# Mutating a nanobody against UPF0102 protein A3D77_06570

The target is UPF0102 protein A3D77_06570 from Candidatus Gottesmanbacteria: MNSPLLPHNLNLGSIGEEIASSYLQKKGFHIIDKNFRIRGGEIDLIGIWGKILIFIEVKTRIGDTFGPPEEAIDKRKLYHVTKSAEYYKLLHPHLPDTMRIDAVCISLKNDLTLEYINHYENVTG

The starting nanobody, numbered sequentially along its chain, is: QVQLQESGGGLVQAGGSLRLSCAVSGISSSIDVAYWYRQAPGKQRELVAIIFASGRRSYADSAKGRFTISRDNTKNTVYLQMDNLKPEDTAVYYCNAFDFQTSYWGQGTQVTVSS

Backbone model:
Amino acid sequence: MNSPLLPHNLNLGSIGEEIASSYLQKKGFHIIDKNFRIRGGEIDLIGIWGKILIFIEVKTRIGDTFGPPEEAIDKRKLYHVTKSAEYYKLLHPHLPDTMRIDAVCISLKNDLTLEYINHYENVTG
Amino acid sequence: QVQLQESGGGLVQAGGSLRLSCAVSGISSSIDVAYWYRQAPGKQRELVAIIFASGRRSYADSAKGRFTISRDNTKNTVYLQMDNLKPEDTAVYYCNAFDFQTSYWGQGTQVTVSS
């Protein structure tokens, strides 16, 4: 079956964030915030897993394969996510002190159905 | 095994309405993302609407303002309400759903809109 026509101005990032949120919740994450923004940075998803506050970067592609974790995460983006995460914790001192940055990489087929989804834990170290 | 069954298609006059249903059976977990596509004879299949587990929805420009996608998780069913139908909406309508492991397709339901 040929690839379908996709809507003009399709927001692939938003689709990926919805998929990632649902996926993580099935793995036991409690998603508490989305699209947190400050000047100089943004965090796609924020969740809690046990006693860990987890900041999640979501990457979504059509037709591409993600490589090793370092290829999935832009170092400049990681820097900005880290700064945004520190500020988020400052604003929410009651949340867990143990913090982690994760990435979720989503590959979609041309018809937007799922090819694969990979969750990379603790991408800072 | 998981199966999707579309229903609710048929012949309708221009300006009329139809409600399509996509019943999902055999699933052990909830549907995370569901889609409606359509394909007219001799044309490429095109995306009509998306609904996520969160309830958020997205529409093709051709469907905005006239079509509404919805879901009932207690029945594992996805719907497409189509209002103010036009002859160009004539097509076979397909649902698709996935659960993060497998994508499932229905067999399609014919919608024919007469002028």

Every structure here, and every verdict on whether a mutation helps binding, is computed rather than measured.

## 1. Does arginine in place of Tyr35 favour or disfavour complex formation?

It is predicted to disfavour it strongly. In the parent, for now the starting nanobody, Tyr35 of CDR1 rests against the target's Leu112 and hydrogen-bonds to its backbone. With arginine, the model finds no reliable binding arrangement. A flexible, charged chain is probably a poor substitute for a flat ring beside leucine.

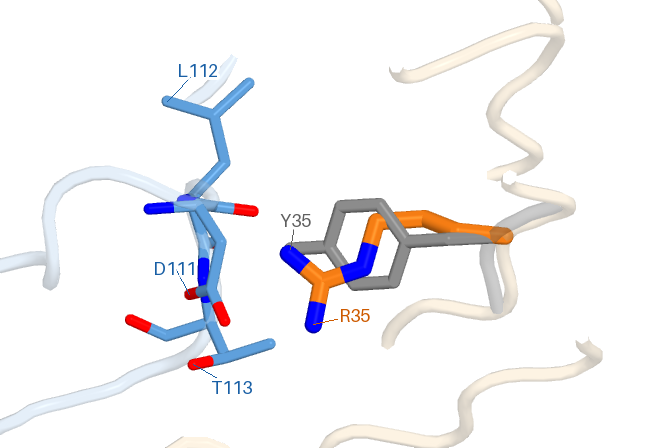
Arginine (orange) in place of Tyr35 (gray), laid onto the parent's pose, with the target's Asp111, Leu112 and Thr113 in blue. Here and below, any dashes link polar atoms that lie close in one sampled model; a bond that most other predictions lack is treated as absent in the text.

## 2. What does phenylalanine in place of Tyr59 do to binding?

Predicted binding stays about the same. Neither residue makes lasting contact with the target from this CDR2 position, so the lost hydroxyl apparently has no job at the interface. The parent keeps its tyrosine.

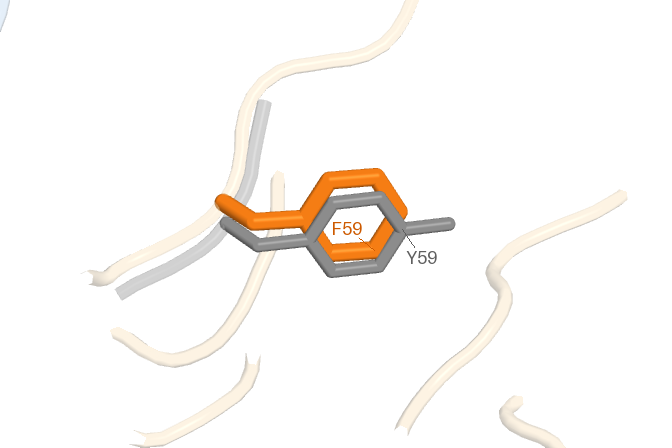
Phenylalanine in place of Tyr59, with no target residue near enough to draw.

## 3. Does the candidate with lysine in place of Phe52 outbind the parent?

No, it is expected to do far worse. Phe52 in CDR2 lies against Ile15 and Glu18 on a target helix, while the lysine candidate cannot be placed with confidence. Lysine could in principle pair with the glutamate, but the ring's broad nonpolar surface seems to matter more.

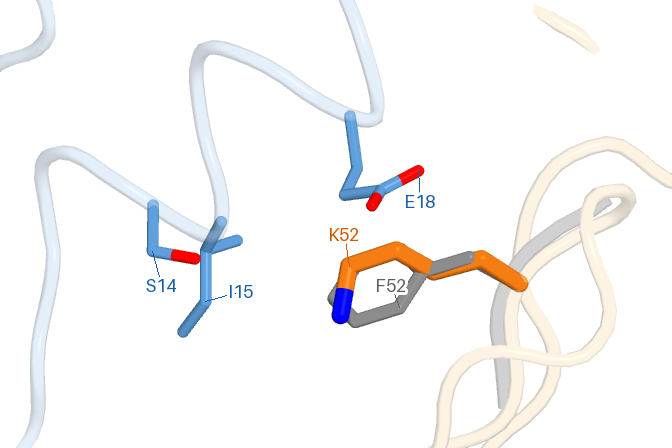
Lysine in place of Phe52, laid onto the parent's pose beside the target's Ser14, Ile15 and Glu18.

## 4. Is complex formation helped or hindered by asparagine in place of Tyr35?

It is greatly hindered in the prediction, and the docking becomes uncertain. Asparagine can form hydrogen bonds, but it is much shorter than tyrosine. It probably can neither reach the backbone of the target's Leu112 nor cover that residue's side chain.

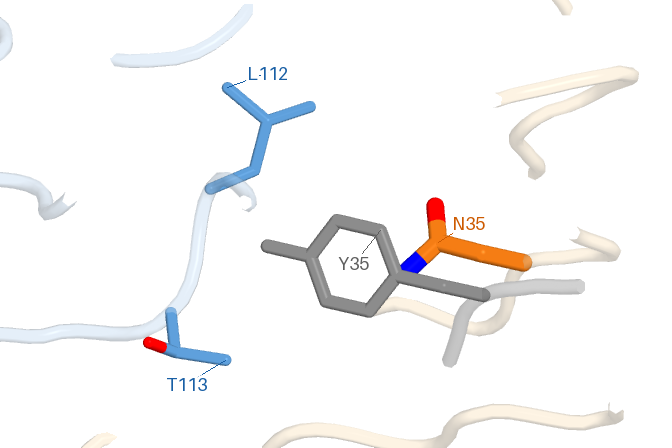
Asparagine in place of Tyr35, near the target's Leu112 and Thr113.

## 5. How does glutamate in place of Tyr35 affect binding?

It severely impairs modelled binding, leaving no dependable complex to inspect. Glutamate brings a negative charge to the target's nonpolar Leu112, close to Asp111. Since positive, neutral and negative replacements all fare badly, the likelier common cause is the loss of tyrosine's own contacts.

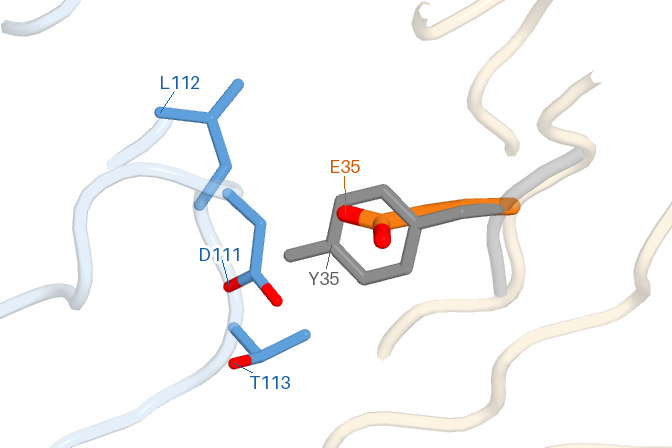
Glutamate in place of Tyr35, laid onto the parent's pose beside the target's Asp111, Leu112 and Thr113.

## 6. Does tyrosine in place of Ile50 give a better binder than the parent?

No, the candidate is predicted to fall far behind. Ile50 in CDR2 only grazes the target's Ile15 and Leu112, yet with tyrosine the nanobody has no convincing placement. Light contact need not mean spare room, and the larger ring may crowd the space between these residues.

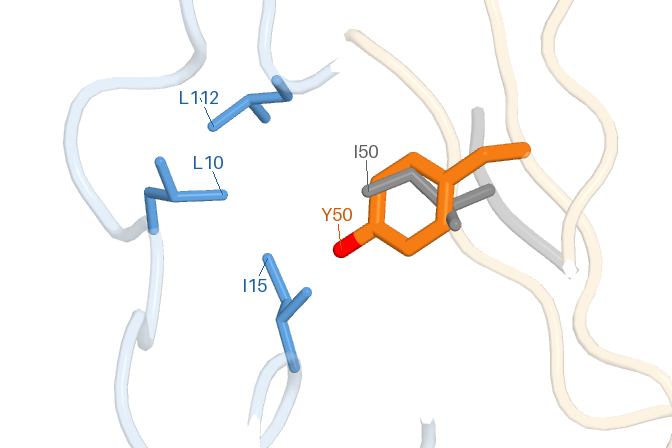
Tyrosine in place of Ile50, among the target's Leu10, Ile15 and Leu112.

## 7. Is the complex favoured or disfavoured by valine in place of Ser30?

Neither, as far as the computation can tell. Serine and valine both just brush the target's Lys26 from this CDR1 position. Trading a hydroxyl for a small nonpolar branch seems to matter little at so light a contact, and the parent stays as it is.

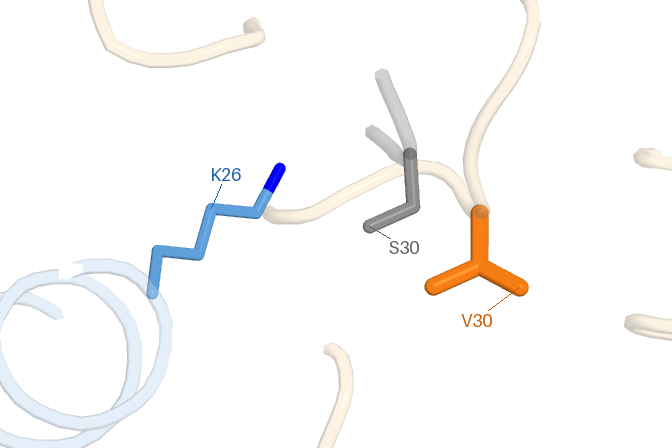
Valine in place of Ser30, near the target's Lys26.

## 8. What happens to binding with glutamine in place of Asp32?

Binding is predicted to weaken. Asp32 in CDR1 hydrogen-bonds to the target's Ser22 and sits against Lys26, forming a salt bridge with it. The glutamine candidate has no trustworthy bound position. Glutamine is longer and uncharged, so losing the charge pair is a plausible cause.

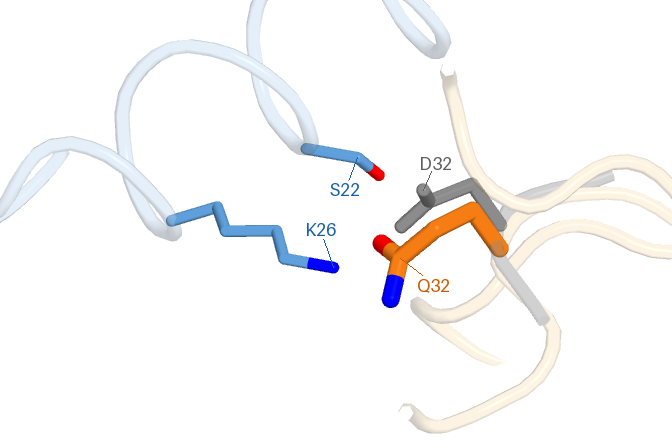
Glutamine in place of Asp32, beside the target's Ser22 and Lys26.

## 9. Does the candidate with lysine in place of Ser54 outperform the parent?

No, its computed binding is far poorer. Ser54 in CDR2 makes a hydrogen bond to the target's Glu18, and with lysine the model cannot settle on a complex. Opposite charges look attractive on paper, but a site that suits a short hydroxyl may not accommodate so long a chain.

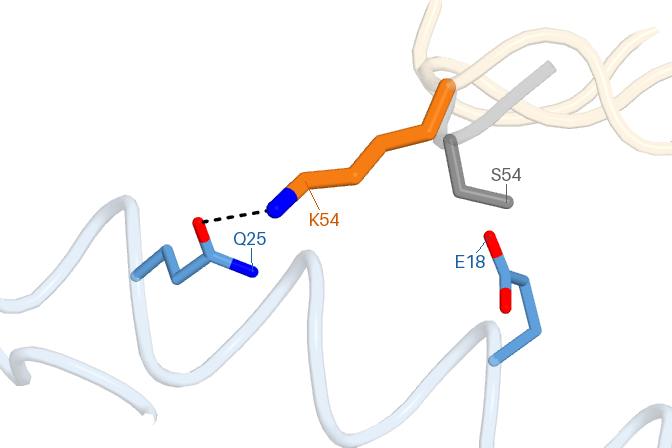
Lysine in place of Ser54, with the target's Glu18 and Gln25.

## 10. Does arginine in place of Asp99 promote or discourage complex formation?

Neither, since the prediction hardly moves. Asp99 in CDR3 has no consistent target contact, and arginine only skims the target's Lys26.

Elsewhere, the binder's Asp32 gains packing against the target's Ser22 while Phe100 loses it. The binder's Asn96 also meets the target's Thr113, and Gln101 hydrogen-bonds to the backbone of the target's Ile117. These shifts bring no clear net benefit, and the mutation is not kept.

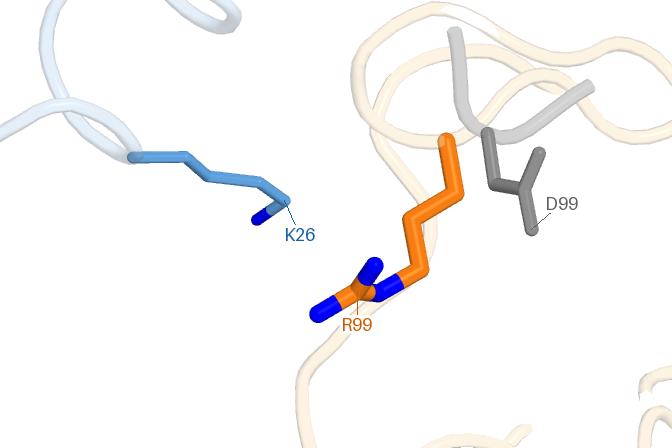
Arginine in place of Asp99, near the target's Lys26.

## 11. What effect does valine in place of Tyr35 have on binding?

It impairs predicted binding, though less severely than the polar replacements, and the docking is again unreliable. Valine's nonpolar character may suit the target's Leu112 better, but it is small and has no side-chain group to hydrogen-bond with the backbone.

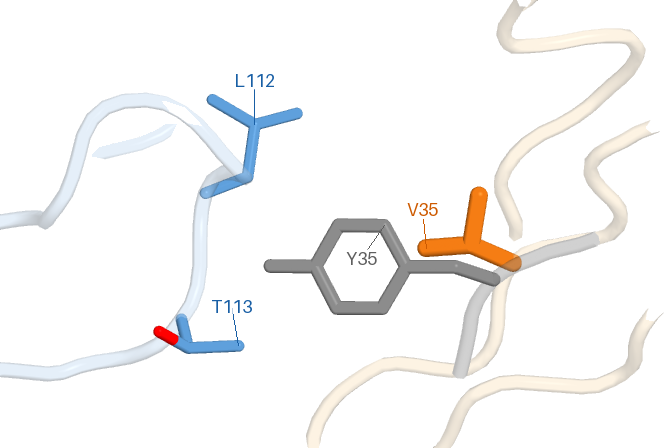
Valine in place of Tyr35, near the target's Leu112 and Thr113.

## 12. Does leucine in place of Tyr59 improve on the parent?

No, the two are expected to perform alike. Leucine, like tyrosine, makes no persistent contact with the target. Together with the phenylalanine result, this suggests that neither the hydroxyl nor the ring is needed here. The parent is unchanged.

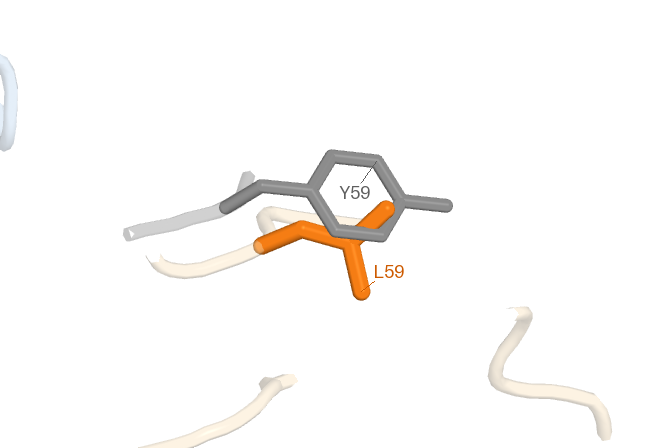
Leucine in place of Tyr59, with no target residue close enough to show.

## 13. Is complex formation favoured or disfavoured by phenylalanine in place of Tyr35?

It is disfavoured in the model, which again gives no secure placement. Phenylalanine keeps the ring and removes only the hydroxyl, pointing to the hydrogen bond with the target's Leu112 backbone as important. As with valine, the setback is smaller than with polar residues, so nonpolar contact probably contributes too.

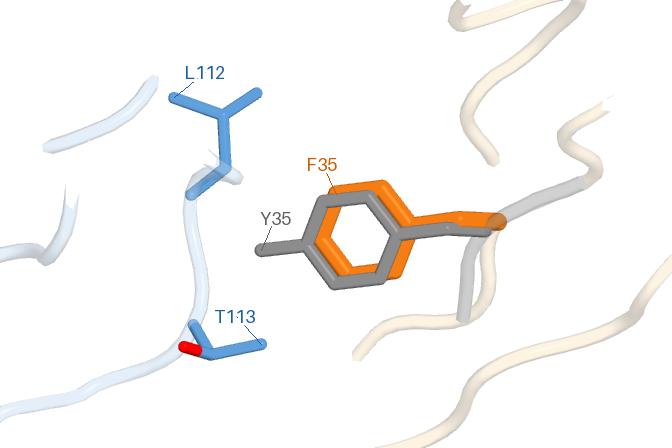
Phenylalanine in place of Tyr35, near the target's Leu112 and Thr113.

## 14. What does methionine in place of Phe100 do to binding?

It enhances predicted binding, and this candidate becomes the parent. Phe100 in CDR3 lies against Ile19, Ser22, Tyr23 and Lys26 along the target helix. Methionine keeps all of these except Ser22, so the contacts alone do not explain the gain. Its flexible, nonpolar chain may follow the helix surface more comfortably than a rigid ring.

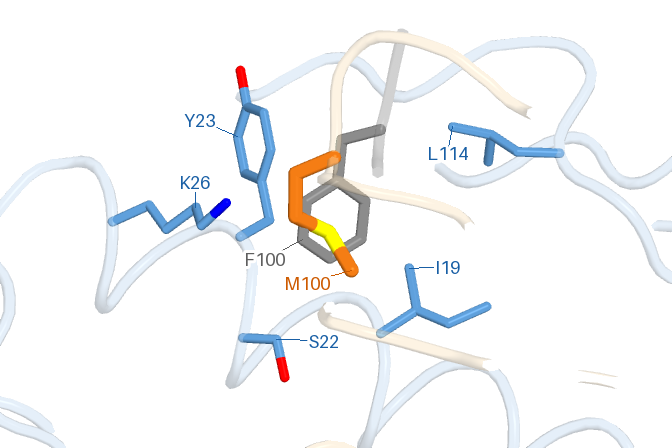
Methionine in place of Phe100, with the target's Ile19, Ser22, Tyr23, Lys26 and Leu114.

## 15. Does the candidate with histidine in place of Ser103 outperform the parent?

Yes, by a wide predicted margin, and it becomes the parent with Met100 retained. Ser103 in CDR3 scarcely reaches the target's Thr113. Histidine packs against that threonine and hydrogen-bonds to the backbone of Leu114. A ring with polar nitrogens can do both jobs at once, which likely explains much of the gain.

Farther away, the binder's Ser29 gains a hydrogen bond to the target's Lys26, and Asp32 settles against the target's Ser22. The binder's Gln44 loses its hydrogen bond to the backbone of the target's Ser3.

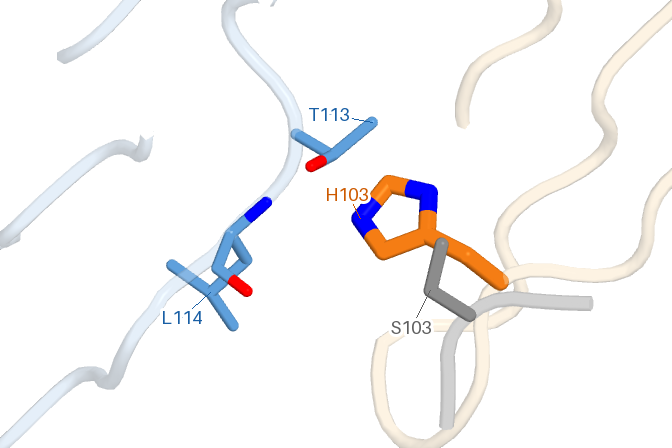
Histidine in place of Ser103, beside the target's Thr113 and Leu114.

## 16. Does glycine in place of Ser58 favour or disfavour complex formation?

It is predicted to favour it, and the mutation joins Met100 and His103. Ser58 in CDR2 lightly touches the target's Leu10, while glycine makes similarly faint contact with Pro7, His8 and Leu10.

The firmer gains belong to its neighbours. The binder's Phe52 and Arg56 now press against the target's Leu10, and Tyr59 forms a backbone-to-backbone hydrogen bond with the target's His8. Removing a side chain plausibly lets this target loop draw closer.

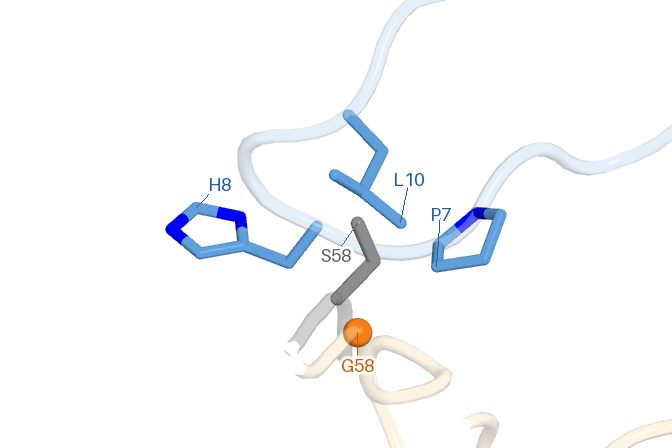
Glycine in place of Ser58, near the target's Pro7, His8 and Leu10.

## What does this target want from a binder?

The best design carries Met100, His103 and Gly58. It is predicted to bind far better than the starting nanobody, with a confidently modelled interface.

Its sequence is: QVQLQESGGGLVQAGGSLRLSCAVSGISSSIDVAYWYRQAPGKQRELVAIIFASGRRGYADSAKGRFTISRDNTKNTVYLQMDNLKPEDTAVYYCNAFDMQTHYWGQGTQVTVSS

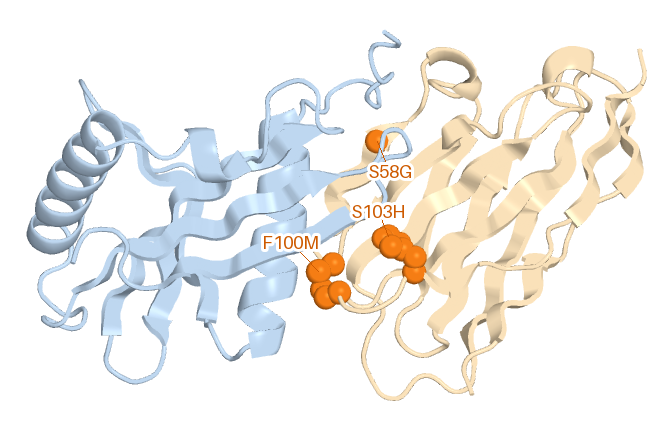
The whole final complex, with the target in pale blue, the binder in pale orange and the mutated positions as orange spheres.

Along the target's helix, the predictions favour nonpolar packing flanked by short polar side chains. The binder's Phe52 covers Ile15 and Glu18, and Ser54 hydrogen-bonds to Glu18. Further along, Asp32 pairs with the target's Lys26, while flexible Met100 lies over Ile19, Tyr23, Lys26 and, in the final model, Ser22.

At the target loop from Asp111 to Leu114, they favour rings that both pack and hydrogen-bond to backbone. The binder's Tyr35 does this at Leu112, and His103 does it across Thr113 and Leu114. Framework Tyr37 at the target's Asp111 and CDR3's Phe98 against Leu114 add support, though neither was mutated.

At the target loop from Pro7 to Leu10, they favour leaving room, with glycine at binder position 58. Binder positions 30, 59 and 99 tolerate the substitutions tried but gain nothing clear from them.

The predictions argue against replacing Tyr35, even with phenylalanine, against trading Asp32 for neutral glutamine, and against a bulky ring at binder position 50. They also warn against putting lysine at 52 or 54 simply because the target's Glu18 is nearby.